Changes to an antibody Fv against a Streptomycetaceae carrier domain

A protein surface that mixes hydrocarbon side chains with acidic and polar ones poses a chemical problem: a binder has to cover the greasy parts without leaving polar groups cut off from both water and hydrogen-bond partners. The site here, on a carrier domain-containing protein from Streptomycetaceae, was such a surface, built from helices and loops. All structures and binding effects described here were inferred by computation, and none was measured.

Target sequence: MSTGTQLRQELTDMWQEIFAVPDEEFDSEESLFEAGGTSLQAVQLMTRIEEAYGVQIPLPVVFAEGSVDRLAELVEEGLLASLGELSEEEALRMLQEETERAARDA

Starting Fv: VH: EVQLVQSGAEVKKPGESLKISCKGSGYTSTKYWIGWVRQMPGKGLEWMGDIFPPASLSYYSEKFKVQVTISADKSISTAYLQWSSLKASDTAMYYCARLGVSEHYSFDYWGQGTLVTVSS VL: DIVMTQTPLSLSVTPGQPASISCRSSQSLHSGTYWRSLHWYLQKPGQSPQLLIYETSKRFEGVPDRFSGSGSGTDFTLKISRVEAEDVGVYYCMQTYTSPYTFGQGTKVEIK

Predicted complex (target, then binder):
């Protein structure tokens, strides 16, 4: 099973749980708006994706274009970009946390 | 061709109400948000908020949330910016712009602007 | 709110010479760079703003290749390799990383 297939299945599971859509009615190309989804469901999906993958997808994108197929592409791109930046950002974050902790402990 | 056409310039007095419009054409509205941007005389650009007209779903800058109402009429592809009681400090140029969600995630096409002058 | 700080605020350039404009954000605009989060606009005298560069480095349709964008994290740059008379106006960076979306103060570019 390719990495893209696993991601799509995970997103499909999230989608079906949030929108209560059975397999026979599921359409991986249908956006949240086209499926009649609410703003609350869009926020729930954004939150689940960020928690699972560390990828933030803006609300306008999720609502207007957020099909499982499209979200899978966006998450893959975000994961690849995050890997390219992780060591530098990780180092900067650690330095900032150390500075803030030192200031508090003084 | 993508076009955003705004209503004409307005001269108003403090306390009056006002509703200005932005009519879009040449694109499929089900994928695009419309944003409103203020430019005070001689100043820079300020984002005020967005609307997704098909769902009438609006998001506001906290700075403008209680000062204006953003609305839409999807049947005529038109977004609106509205004040219930204008102040002299509302004197500015107001632009609408299309938020290119899928390809650019930025304001890719802009209206011509509506100048609002509020003076006592 | 993310504050976008541009430098310089004004730039006077001899025609044909390069220009460089810096935009710095008060917090990082990355984390899954997916977000297409930093853009550049030009407002020519008497006109509406127009999109030049989106997603840090991508040129919008019809924008000449003398315009280029680069940067990451908190530091972003717009470069004009050879300034022409039609490039006069005010340049703005804007972030769409998080709401509220915010613009830099603008950089006025003039020909000397």
């Amino acid at each position: 099973m390719s990495t893209g297939t696993q991601l799509r299945q995970e997103l499909t599971d999230m989608w079906q749980e949030i929108f209560a859509v059975p397999d026979e009615e599921f359409d991986s190309e249908e956006s949240l708006f086209e499926a009649g989804g609410t703003s609350l469901q869009a926020v729930q999906l954004m939150t689940r994706i960020e928690e699972a993958y560390g990828v933030q997808i803006p609300l306008p994108v999720v609502f207007a274009e957020g099909s499982v197929d499209r979200l899978a592409e966006l998450v893959e791109e975000g994961l690849l970009a995050s890997l390219g930046e992780l060591s530098e950002e990780e180092a900067l974050r650690m330095l900032q946390e150390e500075t803030e902790r030192a200031a508090r402990d003084a | 061709e993508v076009q955003l056409v705004q209503s004409g310039a307005e001269v108003k007095k403090p306390g009056e109400s006002l509703k200005i419009s932005c009519k879009g054409s040449g694109y499929t509205s089900t994928k695009y948000w419309i944003g409103w941007v203020r430019q005070m005389p001689g100043k820079g650009l300020e984002w005020m908020g967005d609307i997704f007209p098909p769902a009438s779903l609006s998001y506001y800058s906290e700075k403008f949330k209680v000062q204006v109402t953003i609305s839409a009429d999807k049947s005529i592809s038109t977004a609106y910016l509205q004040w219930s009681s204008l102040k002299a400090s509302d004197t500015a140029m107001y632009y609408c712009a299309r938020l290119g969600v899928s390809e650019h995630y930025s304001f890719d096409y802009w209206g011509q602007g509506t100048l609002v002058t509020v003076s006592s | 709110d993310i504050v976008m700080t541009q430098t310089p605020l004004s730039l006077s350039v001899t025609p044909g010479q390069p220009a460089s404009i810096s935009c710095r954000s008060s917090q990082s605009l990355h984390s899954g760079t997916y977000w297409r989060s930093l853009h550049w606009y030009l407002q020519k005298p008497g006109q509406s703003p127009q999109l030049l560069i989106y997603e840090t480095s991508k040129r919008f349709e019809g924008v000449p290749d003398r315009f280029s964008g680069s940067g990451s994290g908190t530091d972003f740059t717009l470069k004009i390799s050879r300034v022409e008379a039609e490039d006069v106006g005010v340049y703005y960076c804007m972030q769409t990383y998080t709401s509220p979306y915010t613009f830099g103060q603008g950089t006025k570019v003039e020909i000397k």

HC and LC mark residues of the binder's heavy and light chains, numbered sequentially along each chain rather than by an antibody scheme. Each variant was built on the running best and compared with it.

The first variant carried LC T96L, in CDR-L3. The starting Fv had no reliable placement on the target, so the threonine's contacts were unknown. This variant was predicted to bind more strongly than the start, and it became the running best. The complex now had a defined arrangement, although the leucine made no lasting contact. Its effect may have been indirect, through the shape of the loop.

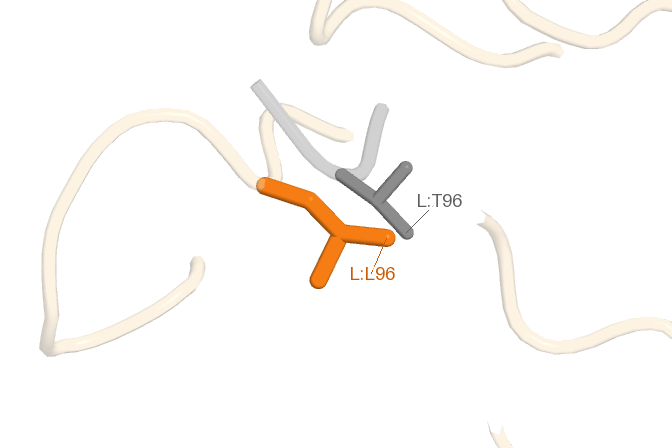
LC T96L, with the old side chain gray and the new one orange; target residues, blue in close-ups, are too distant to appear here. These views use one predicted model apiece and draw its polar contacts as dashes; some don't hold up in repeat predictions, and the text doesn't count them.

LC W35Y changed a CDR-L1 tryptophan that lay against target I57, P58, V61 and L74. In simulations of the complex, the variant was predicted to bind less favorably than the running best, and it was dropped. It could not be placed reliably. The smaller, more polar tyrosine probably covered this hydrophobic patch less well.

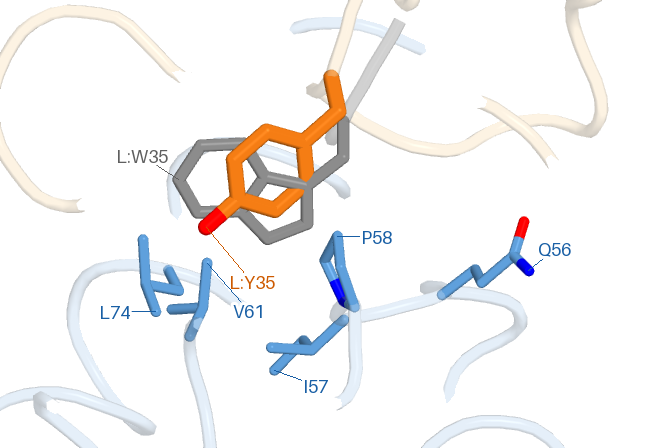
LC W35Y with target Q56, I57, P58, V61 and L74.

HC F52L + HC A55M altered CDR-H2, where the phenylalanine touched target F33 and A64 and the alanine touched F33. The pair was expected to weaken binding and was not kept. No dependable binding geometry emerged. Losing an aromatic partner for target F33 or crowding it with methionine could each have been responsible.

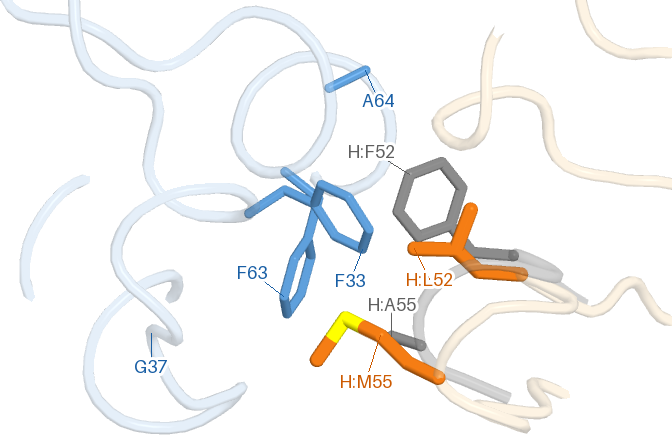
HC F52L + HC A55M with target F33, G37, F63 and A64.

HC P54G + LC Y97Q replaced a CDR-H2 proline resting on target F33 and a CDR-L3 tyrosine that grazed target Q56. According to the prediction, the changes made the binder far worse at holding the target, and both were discarded. The variant's position was uncertain. Glycine may have loosened CDR-H2 and removed its contact at this position, but the glutamine could also have contributed.

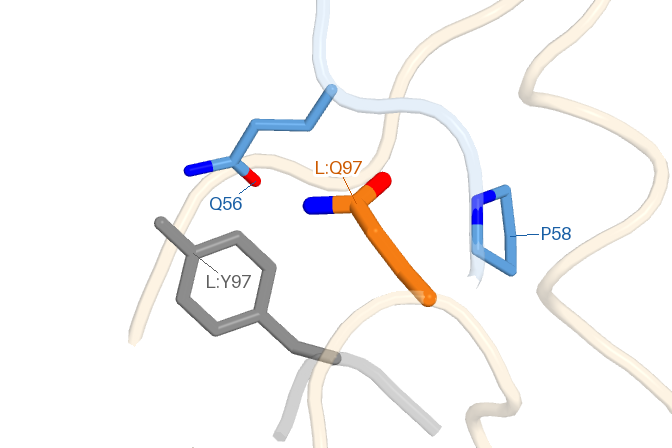
LC Y97Q with target Q56 and P58.

LC R36N changed a CDR-L1 arginine that only brushed target A81. The modelled variant seemed to bind less strongly than the running best, so the arginine stayed. The complex was poorly defined, and so faint a contact hardly explained the loss. The positive charge may have helped near this acidic target.

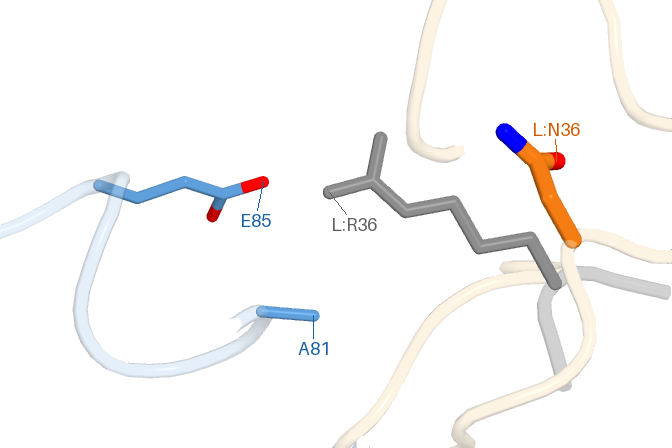
LC R36N with target A81 and E85.

LC G32L + LC W35R replaced a CDR-L1 glycine with no stable contact and the tryptophan on target I57, P58, V61 and L74. In simulations, the variant's computed binding was far less favorable than that of the running best, and it was set aside. It had no clear placement. A charged side chain plausibly suited that greasy patch poorly, and leucine may have restricted a turn that needed glycine.

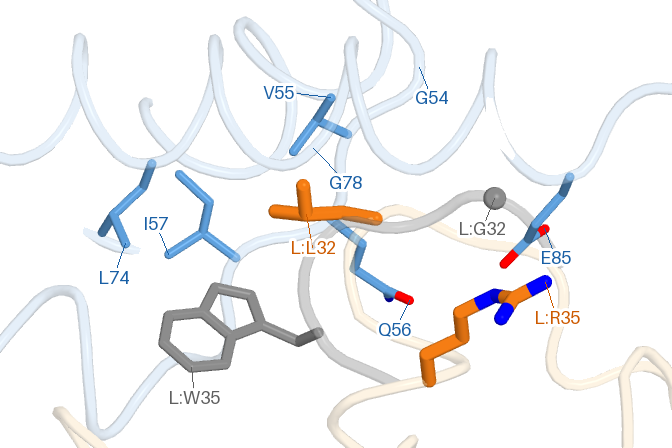
LC G32L + LC W35R laid onto the earlier design's pose, with target residues including Q56, I57 and L74.

HC F52L + HC A55G + LC G32L changed the ring on target F33 and A64, the alanine on target F33, and the same contact-free glycine. The combination was expected to weaken binding greatly and was dropped. Its contacts could not be assigned. Both HC changes removed nonpolar surface beside F33, a possible cause, though none of the three was tested alone.

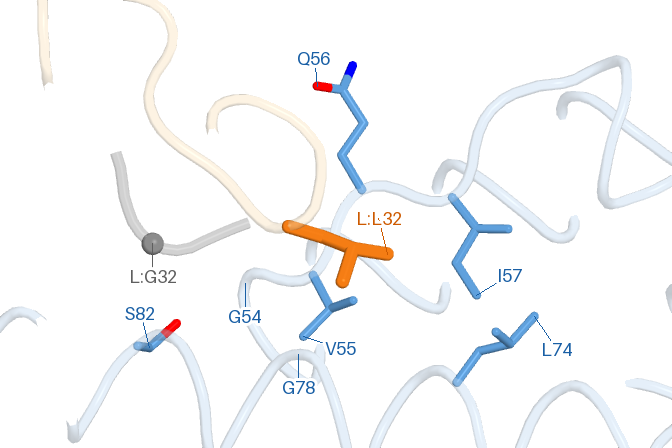
LC G32L laid onto the earlier design's pose, with target residues including G54, V55, Q56 and I57.

HC L57E changed a CDR-H2 leucine that sat against target F63. According to the prediction, it made the binder better at holding the target, and it was carried forward. The glutamate still touched F63, so the contacts did not explain the gain. Its methylene groups may have preserved the packing while its carboxylate better suited the polar edge near target S39.

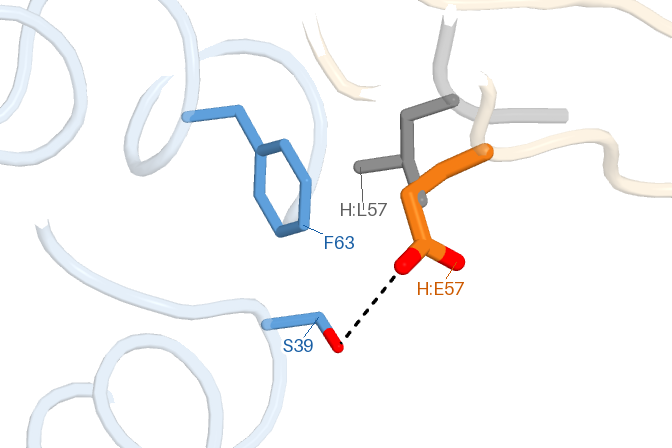
HC L57E with target S39 and F63.

LC Y34V replaced a CDR-L1 tyrosine in marginal contact with target Q56. As computed, the variant seemed to bind about as strongly as the running best, which stayed unchanged. Valine made no persistent contact, suggesting that the ring had contributed little in this design.

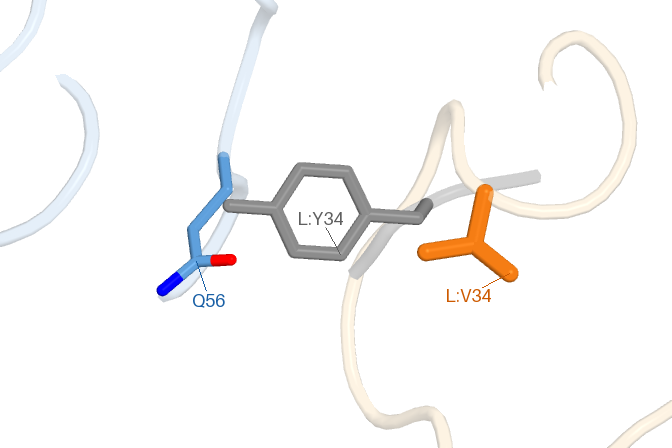
LC Y34V with target Q56.

HC L99I + LC S31T changed a CDR-H3 leucine resting on target P60 and a CDR-L1 serine without a regular partner. In simulations, the variant was predicted to bind far less favorably than the running best and was discarded. No trustworthy arrangement was found. Both changes introduced branching next to the backbone, which may have disturbed the loops or the fit around P60.

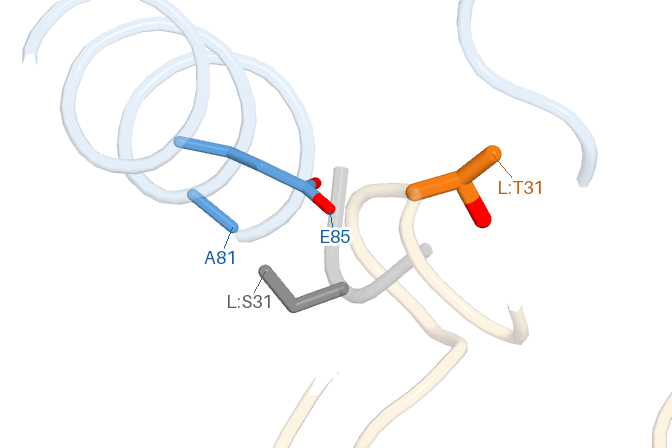
LC S31T laid onto the earlier design's pose, with target A81 and E85.

HC A55S + HC L99G + LC S31R changed the alanine now touching target F33 and F63, the leucine on target P60, and the same unengaged serine. The set was expected to weaken binding and was not kept. Its binding geometry was unresolved. Likely costs included a hydroxyl beside two aromatic rings and a gap beside P60, although the arginine's share was unknown.

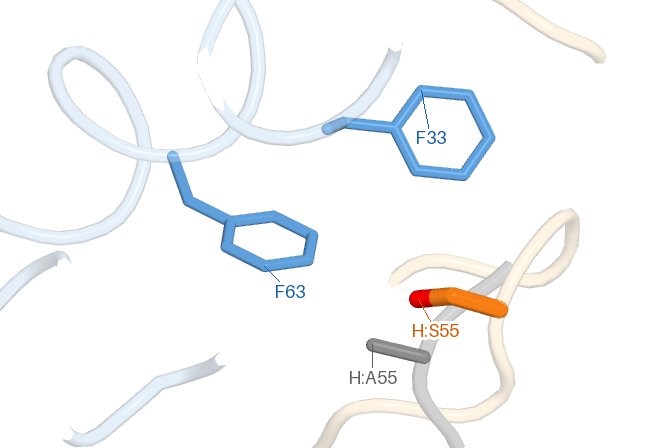
HC A55S with target F33 and F63.

LC T33S + LC Y97L replaced a CDR-L1 threonine lying against target Q56 and the CDR-L3 tyrosine, which by then had no consistent contact. According to the prediction, the pair made the binder far better at holding the target, and the variant became the running best. LC S33 hydrogen-bonded to Q56, and LC L97 fitted against target Q56 and P58. Elsewhere, LC G32 gained a backbone-to-backbone hydrogen bond with Q56, HC W33 reached target L59, and HC V101 reached target P60, while LC W35 left target P58 and L74. The smaller side chains probably let the Fv settle differently, but neither could be credited alone.

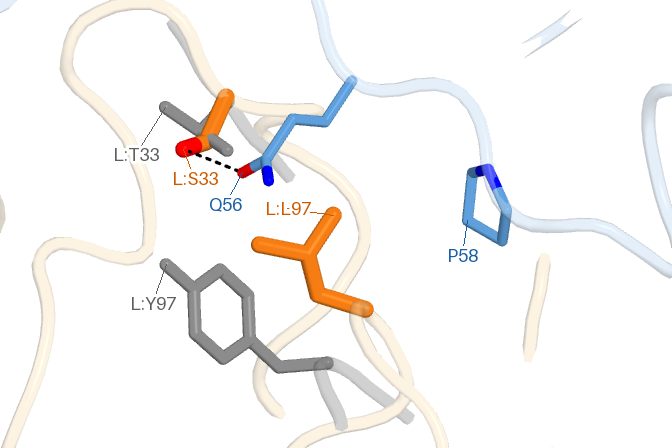
LC T33S + LC Y97L with target Q56 and P58.

HC A55W + LC Y34W changed the alanine on target F33 and F63 and a tyrosine that now touched target I57, P58 and L74 and shared a backbone hydrogen bond with Q56. As modelled, the variant seemed to bind less strongly than the running best, and it was dropped. HC W55 spread over target L32, F33, T38, S39 and F63, and HC E57 gained packing against S39, but LC W34 only skimmed Q56. HC W33, F52 and V101 lost target L59, F33 and P60, respectively. The added bulk apparently made new contacts at the expense of existing ones.

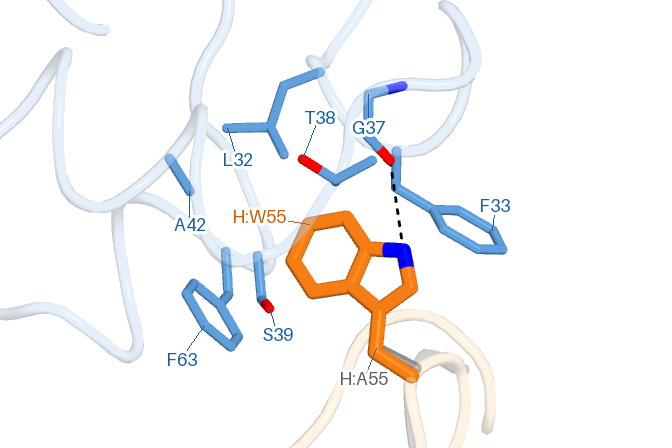
HC A55W, with the old binder laid onto the new pose and target residues including L32, F33, T38, S39 and F63.

HC P54A + HC G100T + LC Y34V changed the proline on target F33, a CDR-H3 glycine with no lasting contact, and the tyrosine engaging target Q56, I57, P58 and L74. In simulations, the variant was predicted to bind more favorably than the running best, which it replaced. HC A54 still touched F33, while neither HC T100 nor LC V34 held a contact. HC K31 gained a salt bridge with target E34, and HC E57 met target T38 and hydrogen-bonded to the backbone of S39, although LC S33 lost its bond to Q56. The gain may have come from repositioning the HC loops, with no single change identifiable as the cause.

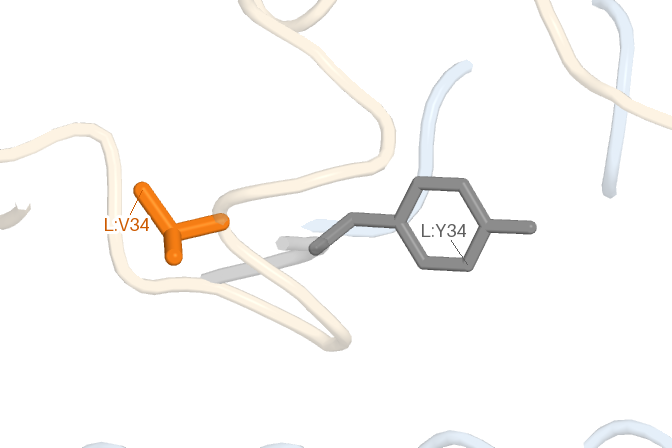
LC Y34V, with the old binder laid onto the new pose and no target residue near enough to draw.

HC E57M + HC Y105E + LC S31H changed three contacting residues. The glutamate touched target T38 and F63 and hydrogen-bonded to both the backbone and side chain of S39. The CDR-H3 tyrosine covered target P58, P60 and V61, and the serine lay against target Q56 and bonded to its backbone. Together the changes were expected to weaken binding greatly, and none was kept. HC M57 touched S39 and F63 without hydrogen bonds, HC E105 only grazed target V61, R70 and L74, and LC H31 bonded to the backbone of target G54 instead. HC V101 gained contact with target E65, but HC W33 left L59, and HC S58 and S102 lost their bonds to S39 and E65. Putting a nonpolar group at a polar site and a charge on a greasy one probably both hurt.

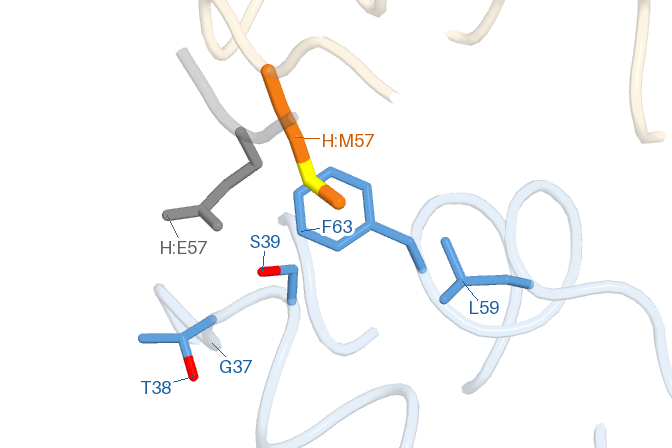
HC E57M with target G37, T38, S39, L59 and F63.

LC Y101S changed a CDR-L3 tyrosine that leaned on target P60. According to the prediction, it made the binder far worse at holding the target, so the tyrosine stayed. Serine made no stable contact, the salt bridge from HC K31 to target E34 disappeared, and HC W33 and E57 lost target L59 and T38, respectively. Aromatic rings pack well against proline, and this one probably helped position the whole Fv.

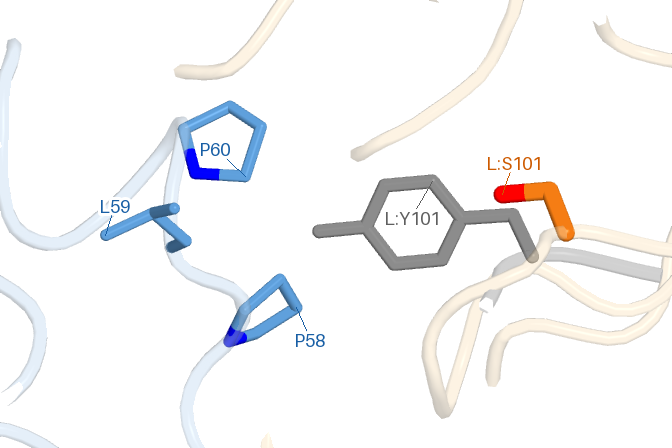
LC Y101S with target P58, L59 and P60.

The best design overall carried HC P54A + HC L57E + HC G100T + LC T33S + LC Y34V + LC T96L + LC Y97L. It was predicted to bind far better than the start, with a confidently modelled interface.

Final Fv: VH: EVQLVQSGAEVKKPGESLKISCKGSGYTSTKYWIGWVRQMPGKGLEWMGDIFPAASESYYSEKFKVQVTISADKSISTAYLQWSSLKASDTAMYYCARLTVSEHYSFDYWGQGTLVTVSS VL: DIVMTQTPLSLSVTPGQPASISCRSSQSLHSGSVWRSLHWYLQKPGQSPQLLIYETSKRFEGVPDRFSGSGSGTDFTLKISRVEAEDVGVYYCMQLLTSPYTFGQGTKVEIK

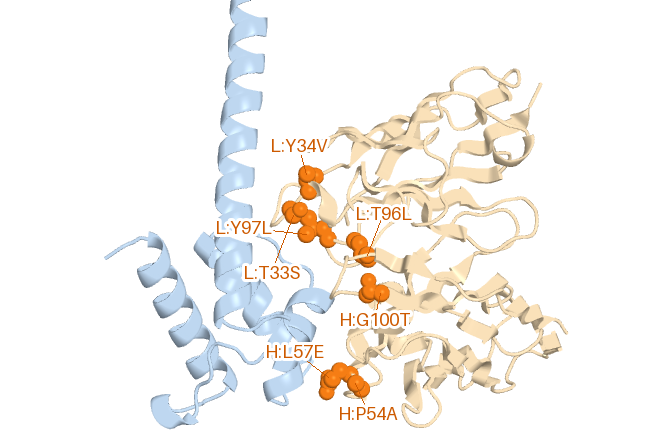
The whole final complex, with the target pale blue, the binder pale orange and side chains that differ from the start as orange spheres.

The predictions favored a binder that surrounded target P58, L59, P60 and V61 with aromatic and aliphatic side chains: HC W33, Y59, L99, V101 and Y105, and LC L97 and Y101. Of these, only the tyrosine at LC 101 was tested by a single change. Target F33, F63 and A64 formed a second nonpolar patch, suited to phenylalanine at HC 52 and small nonpolar residues at HC 54 and 55. Around these patches the favored partners were polar: glutamate at HC 57 for target S39, lysine at HC 31 for E34, serine at HC 102 for E65, and small hydroxyl residues at LC 31 and 98 for Q56. Leucine at LC 96, tryptophan at LC 35 and arginine at LC 36 were also preferred when tested, although none was among the final contacts.

The predictions argued against removing the aromatic cover from target P60. Less certainly, because the changes came in groups, they also argued against charge on the hydrophobic patches, bulk at HC 55, glycine in place of packing side chains, and larger residues at LC 31 and 32.